Q: The target is a WXG100 family type VII secretion protein from Chloroflexota, and the binder is an 86-residue minibinder. Here are the two sequences.
Target: MTEITVVDFNATESGAMTLIDVFENLQKQIAMIAFAMDHISETGRGEWIEALQDDMENLMDQIDNASVVAVELSEFLLNMVVTFRGYLTVDDDFGEDF
Starting binder: SINKELRRMVEEAAEQLERQVRENLGGSPELLRKVEEAKEAFLAAIDRVDRIQKKLRRYMKAQGLADGEEEEEEEEEEEEEEEEEQ

A model of the two together, with the target as the first chain:
């Protein structure tokens, strides 16, 4: 019975960290796509390359939005857990700047 | 495929977070909505990565740049989709 609170905190943190891991994986996928597009632009130019570049910009915006929502969600969840246990600050564990 | 694995990870993380909100945080509608928003945002991004990778492969095949069988891709049942007009 008393372990429910401890499991809940770890489970909440694990869920938030999983979303951050997905974000990092998506950034790697973007880098791989960018390398492939760079190769294509050296051998050919045209509307299809520009359309892919536009799609990549939209993807980067989507990933940025997803990361902002994930960080905000993580901060809200952790703040609620900290309130129940007392005062703890965890601002440097998430959202490290580039 | 990596994209299927990423989708599974997002869905599992969202279910886990929703469970925590319902059972231990009072089922807050605000928090449940934020979890759903995060889930939808990540799934949409994964879906777009998948579509861009498919477009890239089809462009390369059409241009003769990747005239190969070296990619592992499921059946190429291309769906017609209405492109958003600008």
């Amino acid at each position: 019975m008393t372990e429910i609170t401890v499991v809940d905190f770890n489970a909440t943190e694990s869920g938030a960290m999983t979303l951050i891991d997905v974000f990092e994986n998506l950034q790697k996928q973007i880098a791989m796509i960018a390398f492939a597009m760079d190769h294509i632009s050296e051998t050919g130019r045209g509307e299809w390359i520009e359309a892919l570049q536009d799609d990549m910009e939209n993807l980067m915006d989507q990933i940025d939005n997803a990361s902002v929502v994930a960080v905000e969600l993580s901060e809200f969840l952790l703040n609620m857990v900290v309130t129940f246990r007392g005062y703890l600050t965890v601002d440097d564990d998430f959202g490290e700047d580039f | 495929s990596i994209n299927k694995e990423l989708r599974r990870m997002v869905e599992e993380a969202a279910e886990q977070l929703e469970r925590q909100v319902r059972e231990n945080l009072g089922g807050s509608p605000e928090l449940l909505r934020k979890v759903e928003e995060a889930k939808e945002a990540f799934l949409a991004a994964i879906d777009r990565v998948d579509r861009i990778q498919k477009k890239l492969r089809r462009y390369m095949k059409a241009q003769g740049l990747a005239d190969g069988e070296e990619e592992e891709e499921e059946e190429e049942e291309e769906e017609e989709e209405e492109e958003e007009e600008q």
Every structure and every outcome discussed here is a model's prediction; nothing has been measured in a laboratory. The first round swaps L6R in the binder's helix 1 and I52L in its helix 2. L6 packs on target V22 and N25, and I52 on target I33, D55, M56 and L59. What happens?

A: The pair is predicted to bind worse than the starting design, which remains the parent sequence. R6 now packs on target L26 and hydrogen-bonds to target Q29, having left V22 and N25. L52 keeps I33, M56 and L59 but not D55, and binder R48 loses its salt bridge with target D55. A likely reason is that a charged arginine suits the nonpolar surface near V22 less well than leucine, though the swaps were not separated.

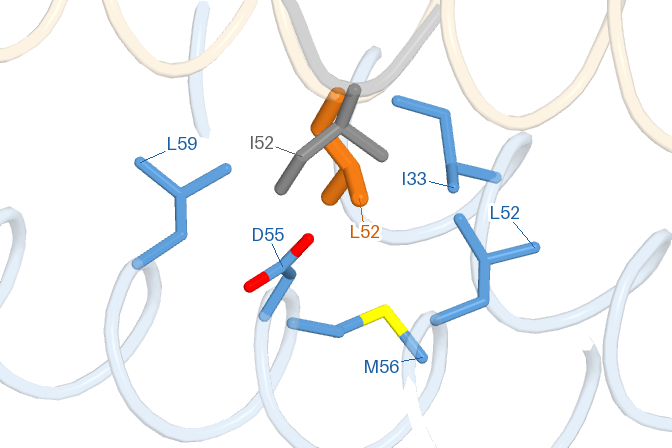
Close-up of I52L, old side chain gray and new one orange, with target residues I33, L52, D55, M56 and L59 in blue. These views use one predicted model apiece and draw its polar contacts as dashes; the description keeps to bonds found in a majority of the models.

Q: Next come Q20D, L31A, Q53F and A62E. Q20, in helix 1, packs on target A11. In helix 2, L31 packs on target F76 and L77, Q53 hydrogen-bonds to target Q29 and packs on I33, and A62 has no steady contact. How does the set fare?

A: It is predicted to stabilize the complex, so all four swaps are carried into a new parent sequence. D20 hydrogen-bonds to target T12, A31 still reaches F76 but not L77, and F53 stays against I33 without the hydrogen bond to Q29. E62 finds no steady partner. An aromatic ring beside nonpolar I33 is a plausible gain, but the four arrived together and none can claim the credit.

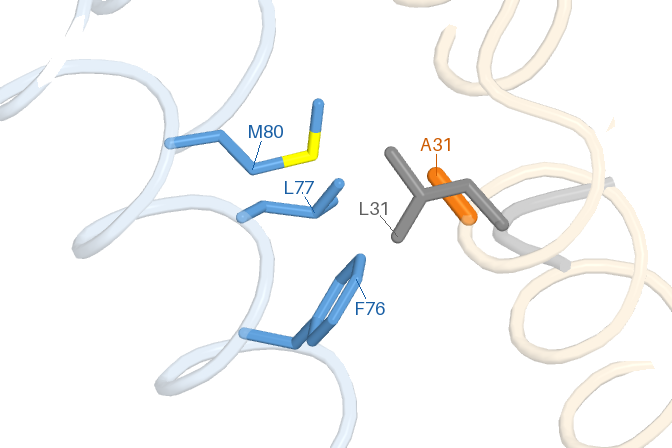
Close-up of L31A with target residues F76, L77 and M80.

Q: Now I2M, E37W, A45V and I52L go onto that parent. I2, in helix 1, only grazes target N25 and Q29. In helix 2, E37 packs on target V69, A45 brushes L26, L59, Q62 and I63, and I52 packs on I33, D55 and L59. Better or worse?

A: Worse, by the prediction, and the parent sequence stands. Yet the contacts look fuller: W37 adds target E72, V45 packs firmly on L26, Q62 and I63, and L52 adds M56. M2 grazes the same two residues as before. The one clear loss is the salt bridge between binder R48 and target D55. That lost charge pairing may contribute, but the contacts don't settle which swap is to blame.

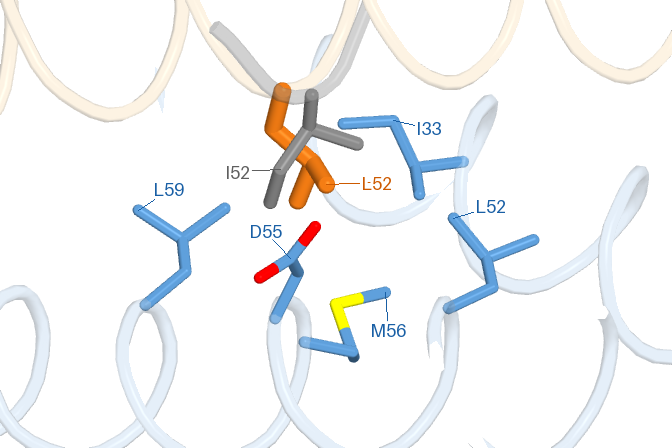
Close-up of I52L with target residues I33, L52, D55, M56 and L59.

Q: The following round makes L6I, E37D, V49A and I52Q. L6 packs on target V22 and N25, E37 on V69, V49 on Q29 and L59, and I52 on I33, D55 and L59. What does the model say?

A: This set is predicted to destabilize the complex badly, and the parent sequence is kept. The model no longer settles on a dependable placement for the binder, so there are no new contacts to read for any of the four. The likeliest inference is that trimming V49 and putting a polar glutamine at 52 weakens the nonpolar patch around target I33 and L59. L6I and E37D may share the blame.

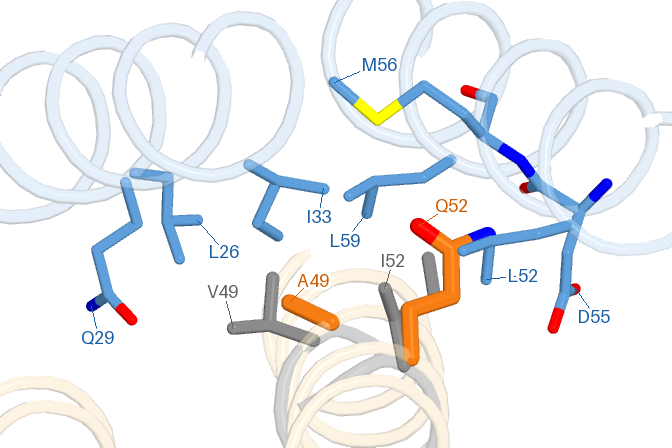
Close-up of I52Q and V49A, the variant laid onto the earlier design's pose, with target residues L26, Q29, I33, L52, D55, M56 and L59.

Q: What about V21F, E30Q, R48K and M60L? V21, in helix 1, grazes target L77. In helix 2, E30 packs on F76, M60 has no steady contact, and R48 forms a salt bridge with D55, packs on N58, L59 and Q62, and hydrogen-bonds to Q62.

A: The combination is predicted to bind worse, so the parent sequence doesn't change. F21 gains target L73, F76 and L77, and L60 grazes I40. Against that, Q30 loses F76, and K48 packs only on D55 and L59, with neither the salt bridge nor the hydrogen bond. Nearby, binder L25, S28 and K34 each drop a contact with the target. A bulky phenylalanine at 21 may be crowding its neighbors, though that is only an inference.

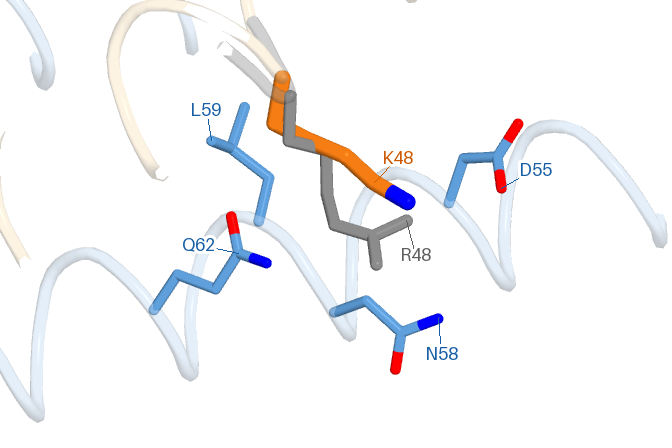
Close-up of R48K with target residues D55, N58, L59 and Q62.

Q: Then L17M in helix 1 and R48T in helix 2. L17 packs on target T12 and G15, while R48 has the salt bridge to D55 and the contacts with N58, L59 and Q62 already described. Does giving up the arginine matter?

A: Not to the pair's ranking: together the swaps are predicted to bind better, and both enter the new parent sequence. M17 packs on target G15, L19 and L73. T48 keeps L59 and a hydrogen bond to Q62 but gives up the salt bridge. Methionine's long nonpolar side chain probably suits the leucines it now meets. How much each swap adds remains unknown.

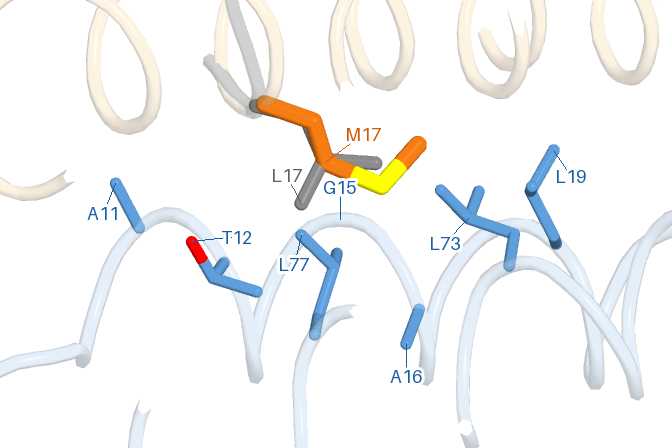
Close-up of L17M with target residues A11, T12, G15, A16, L19, L73 and L77.

Q: On this parent, helix 2 takes A31I, T48Y, I52V and Q63R. A31 packs on target F76, T48 on L59 with a hydrogen bond to Q62, and I52 on I33, D55 and L59. Q63 packs on and hydrogen-bonds to target R45. The result?

A: A large predicted loss of binding, leaving the parent sequence in place. I31 still packs on F76, and Y48 packs on N58, L59 and Q62 but has no hydrogen bond. V52 retains only I33, and R63 leaves R45 to graze T43. One likely factor is charge, since an arginine at 63 would sit near the target's own R45. The shortened side chain at 52 may matter too.

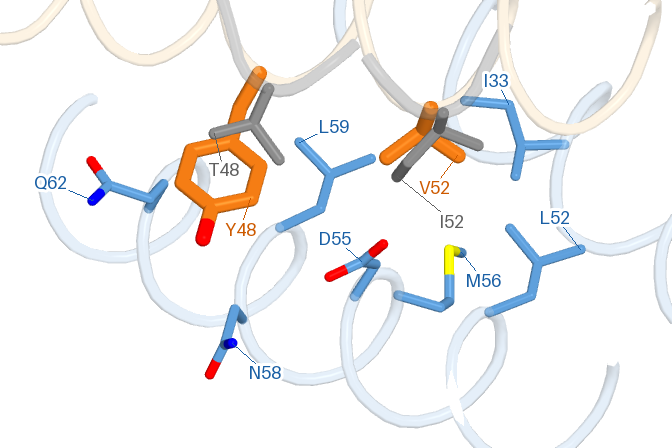
Close-up of T48Y and I52V with target residues I33, L52, D55, M56, N58, L59 and Q62.

Q: Next, L6A, A31L, I52L and Y59F. L6 packs on target V22 and N25, A31 on F76, I52 on I33, D55 and L59, and Y59, in helix 2, on I40, R45 and W48.

A: Again the complex is predicted to be much less stable, and the parent sequence holds. A6 merely grazes V22, and F59 keeps I40 and W48 but loses R45. L31 still meets F76, while L52 even adds M56. The clearest deficit is at position 6, where alanine is probably too small to fill leucine's place, but four swaps at once blur the cause.

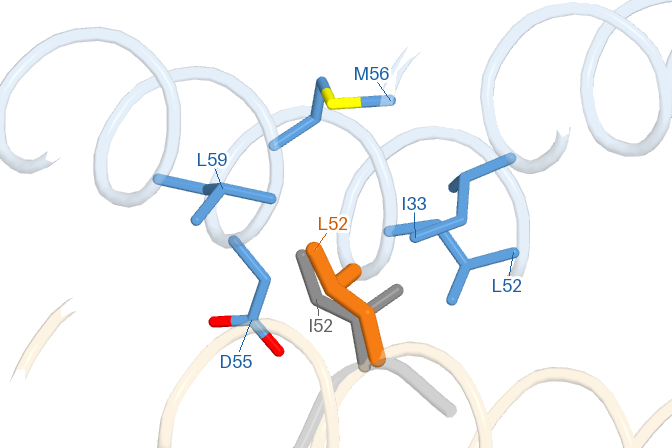
Close-up of I52L with target residues I33, L52, D55, M56 and L59.

Q: How about V21S, A41V, R58V and E62R? V21 grazes target L77 and R58 grazes W48. A41 packs on A66, and E62 now packs on W48.

A: No real difference is predicted, so the parent sequence stays as it is. S21 has no steady contact, V41 adds target N65 to A66, V58 packs on W48, and R62 stays on W48 despite its reversed charge. Most of these positions sit lightly on the target, which may be why the set is tolerated. Opposing effects could also be canceling out.

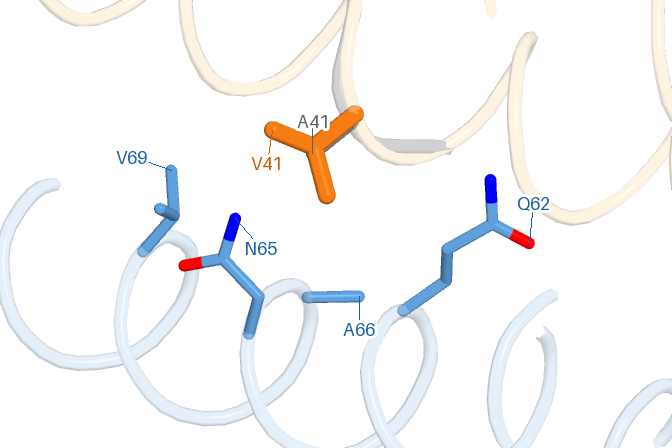
Close-up of A41V with target residues Q62, N65, A66 and V69.

Q: The next round tries L6E, L25F, A38E and E62D. L6 packs on target V22 and N25. L25, in the loop between the helices, packs on M80 and F84, A38 grazes V69 and L73, and E62 packs on W48.

A: This one is predicted to bind worse, and nothing is carried forward. There are gains: F25 packs on target L77, M80 and V81, E38 packs on L19, V69 and A70 with a side-chain hydrogen bond to A70's backbone, and D62 forms a salt bridge with R45. But E6 keeps only N25, and binder M17 loses both L19 and L73. Charged side chains placed among nonpolar target residues are the probable cost.

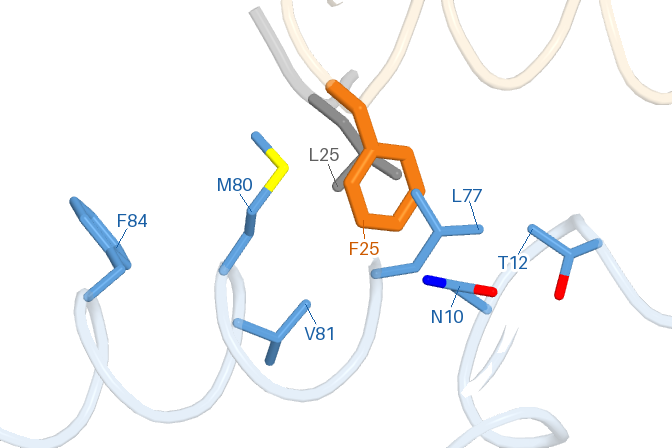
Close-up of L25F with target residues N10, T12, L77, M80, V81 and F84.

Q: What do K34R and Q63L do, both in helix 2? K34 packs on target L73 and F76, and Q63 packs on and hydrogen-bonds to R45.

A: They leave predicted binding about where it was, and the parent sequence is retained. R34 keeps F76 but not L73. L63 trades R45 for target T43 and W48, and binder Y59 shifts from R45 to L52. K34R preserves the positive charge, and L63 swaps a polar contact for a largely nonpolar one, so an even result is unsurprising.

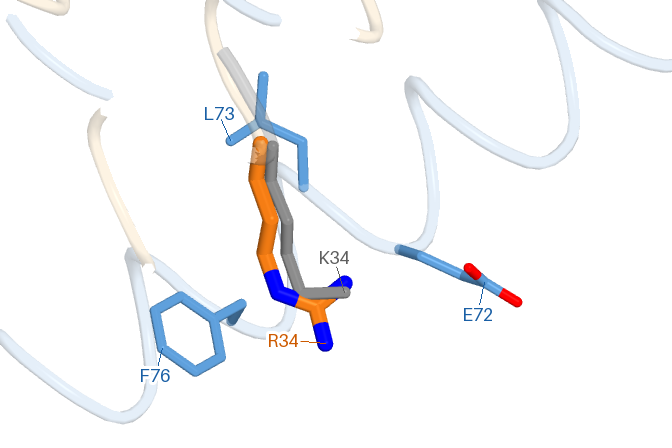
Close-up of K34R with target residues E72, L73 and F76.

Q: And M17I with K55R? M17 packs on target G15, L19 and L73. K55, in helix 2, packs on L52 and forms a salt bridge with D55.

A: The model expects weaker binding, and the parent sequence survives. R55 reproduces both of the lysine's contacts, as its matching charge would suggest. I17 touches only G15, having lost L19 and L73. The shorter reach of isoleucine is therefore the likelier problem, though K55R was not tested alone.

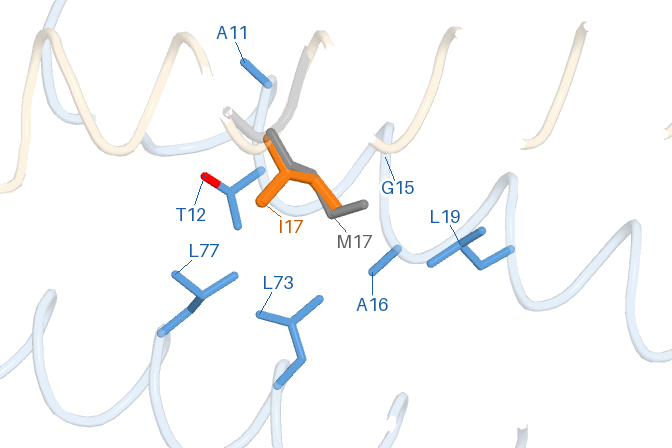
Close-up of M17I with target residues A11, T12, G15, A16, L19, L73 and L77.

Q: Now A13V in helix 1 and K34Y in helix 2. A13 packs on target G15, T18 and L19, and K34 on L73 and F76.

A: Together they are predicted to destabilize the complex, so the parent sequence goes on unchanged. V13 holds all three of its contacts and Y34 adds target E72 to L73 and F76. The losses are next door, where binder M17 drops L19 and V35 drops L73. Added bulk may be disturbing those neighbors, but the direct contacts alone don't explain the result.

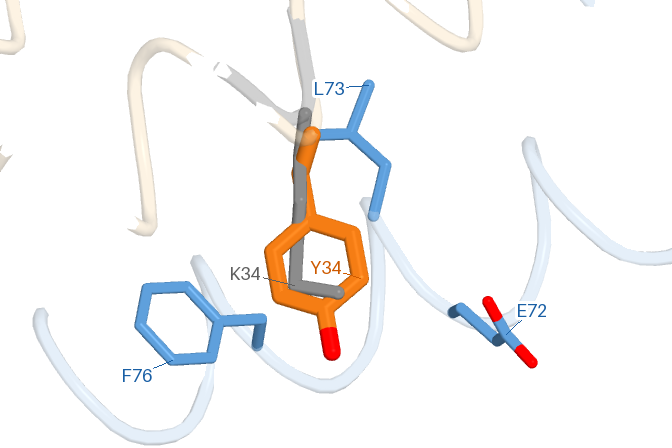
Close-up of K34Y with target residues E72, L73 and F76.

Q: Try M9F in helix 1 and R58G in helix 2. M9 packs on target T18 and V22, while R58 only grazes W48.

A: The prediction barely moves, and the parent sequence is kept. F9 touches T18 and V22 more lightly than methionine did, and G58 grazes W48 just as the arginine did. Phenylalanine is still large and nonpolar, which may be why it is tolerated, and position 58 had little contact to lose.

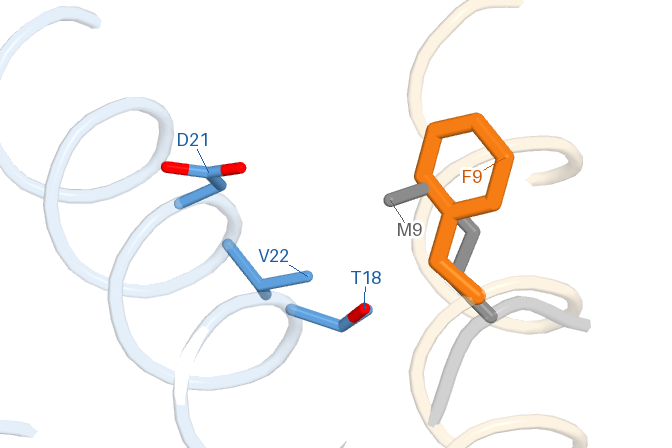
Close-up of M9F with target residues T18, D21 and V22.

Q: L25I and I52V come next. L25 packs on target M80 and F84, and I52 on I33, D55 and L59.

A: The double swap is predicted to bind worse, and the parent sequence remains. I25 keeps M80 and F84 and adds target F9, whereas V52 loses L59. Binder M17 also loses L19, and Y59 loses R45. Valine's smaller nonpolar surface at 52 is a reasonable suspect, not a proven one.

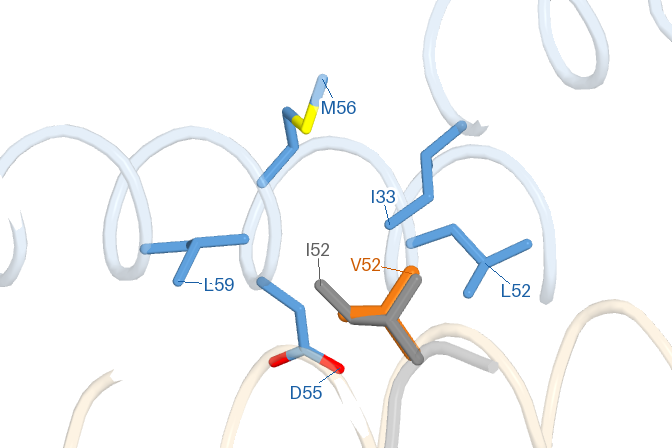
Close-up of I52V with target residues I33, L52, D55, M56 and L59.

Q: What follows from M9I and V35A? M9 packs on target T18 and V22, and V35, in helix 2, on L73.

A: A less stable complex, according to the model, so neither swap is adopted. I9 only grazes T18 and V22, A35 only grazes L73, and binder A13 loses G15. Both new side chains are smaller and nonpolar, so lost packing is the natural inference, with no way to divide it between them.

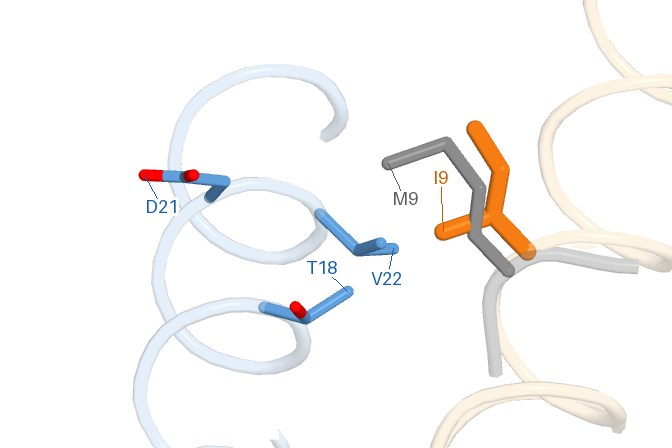
Close-up of M9I with target residues T18, D21 and V22.

Q: Then A41N and A45M, both in helix 2. A41 packs on target A66, and A45 grazes L26, L59, Q62 and I63.

A: The pair is predicted to bind worse, and the parent sequence stays put. N41 still packs on A66, and M45 gains firm contact with target F23, L26, Q62, I63 and A66. Binder Y59 loses R45. More contact does not bring a better prediction here; a polar asparagine against A66 may be one cost, but the contacts leave the result largely unexplained.

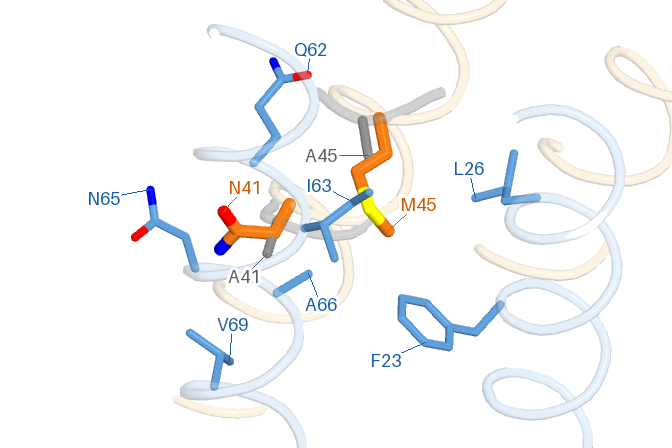
Close-up of A45M and A41N with target residues F23, L26, Q62, I63, N65, A66 and V69.

Q: Next, I2E in helix 1 with Q63L in helix 2. I2 grazes target N25, and Q63 packs on and hydrogen-bonds to R45.

A: This pair is predicted to stabilize the complex, and both swaps join the parent sequence. E2 has no steady contact. L63 packs on target T43 and W48, and binder Y59 gives up R45 for L52, just as when Q63L came with K34R. Leucine's nonpolar side chain suits W48, but that earlier round was even, so the contacts don't show where the gain comes from.

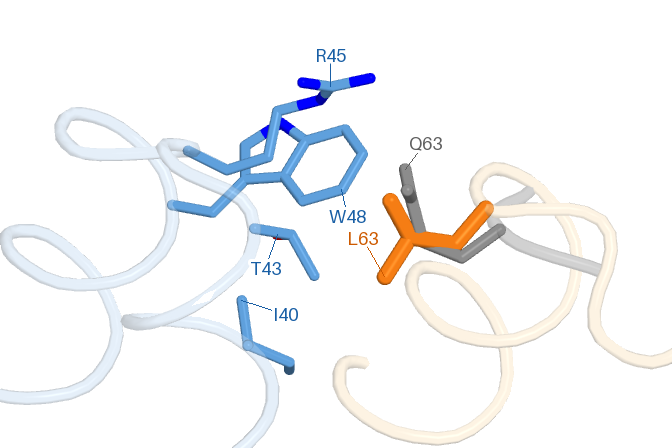
Close-up of Q63L with target residues I40, T43, R45 and W48.

Q: Which sequence ranks best overall?

A: The one from that last round, predicted to bind far better than the starting design. It combines I2E, L17M, Q20D, L31A, R48T, Q53F, A62E and Q63L.
Final binder: SENKELRRMVEEAAEQMERDVRENLGGSPEALRKVEEAKEAFLAAIDTVDRIFKKLRRYMKELGLADGEEEEEEEEEEEEEEEEEQ

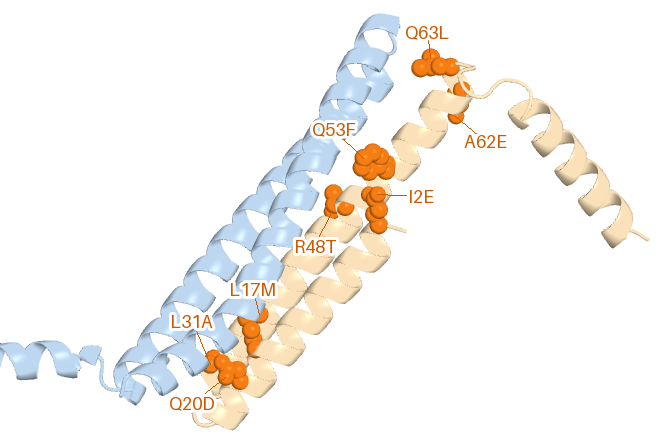
The whole final complex, target pale blue and binder pale orange, with the side chains that differ from the start shown as orange spheres.

Q: So what does this target want from a binder?

A: The predictions favor two helices presenting a mostly nonpolar face. In helix 1, L6 meets target V22 and N25, and M17 reaches L19 and L73. Arginine, glutamate, alanine and isoleucine at 6 all fall in losing rounds, as does isoleucine at 17. At 9, a large nonpolar side chain seems to serve: phenylalanine holds even, while isoleucine appears in a losing pair.

In helix 2, F42, V49, I52, F53 and L56 form the nonpolar center, around target F23, I33, L52 and L59. I52 looks best left alone, since leucine, valine and glutamine there all belong to losing rounds, though never by themselves. L63 beside W48 is favored, with its share of the credit unsettled.

Polar groups help at particular spots. K55 pairs with target D55, T48 hydrogen-bonds to Q62, and D20 to T12. The salt bridge from R48 proves dispensable, at least when L17M comes with its loss.

What to avoid is charge at position 6, a polar side chain at 52, and extra bulk where a small residue sits. Larger side chains at 13, 31 and 45 appear only in losing rounds, even when they keep or add contacts, whereas valine at 41 is tolerated. Position 58 is forgiving. Nearly all of these lessons come from swaps made together, so they are leanings to test one at a time.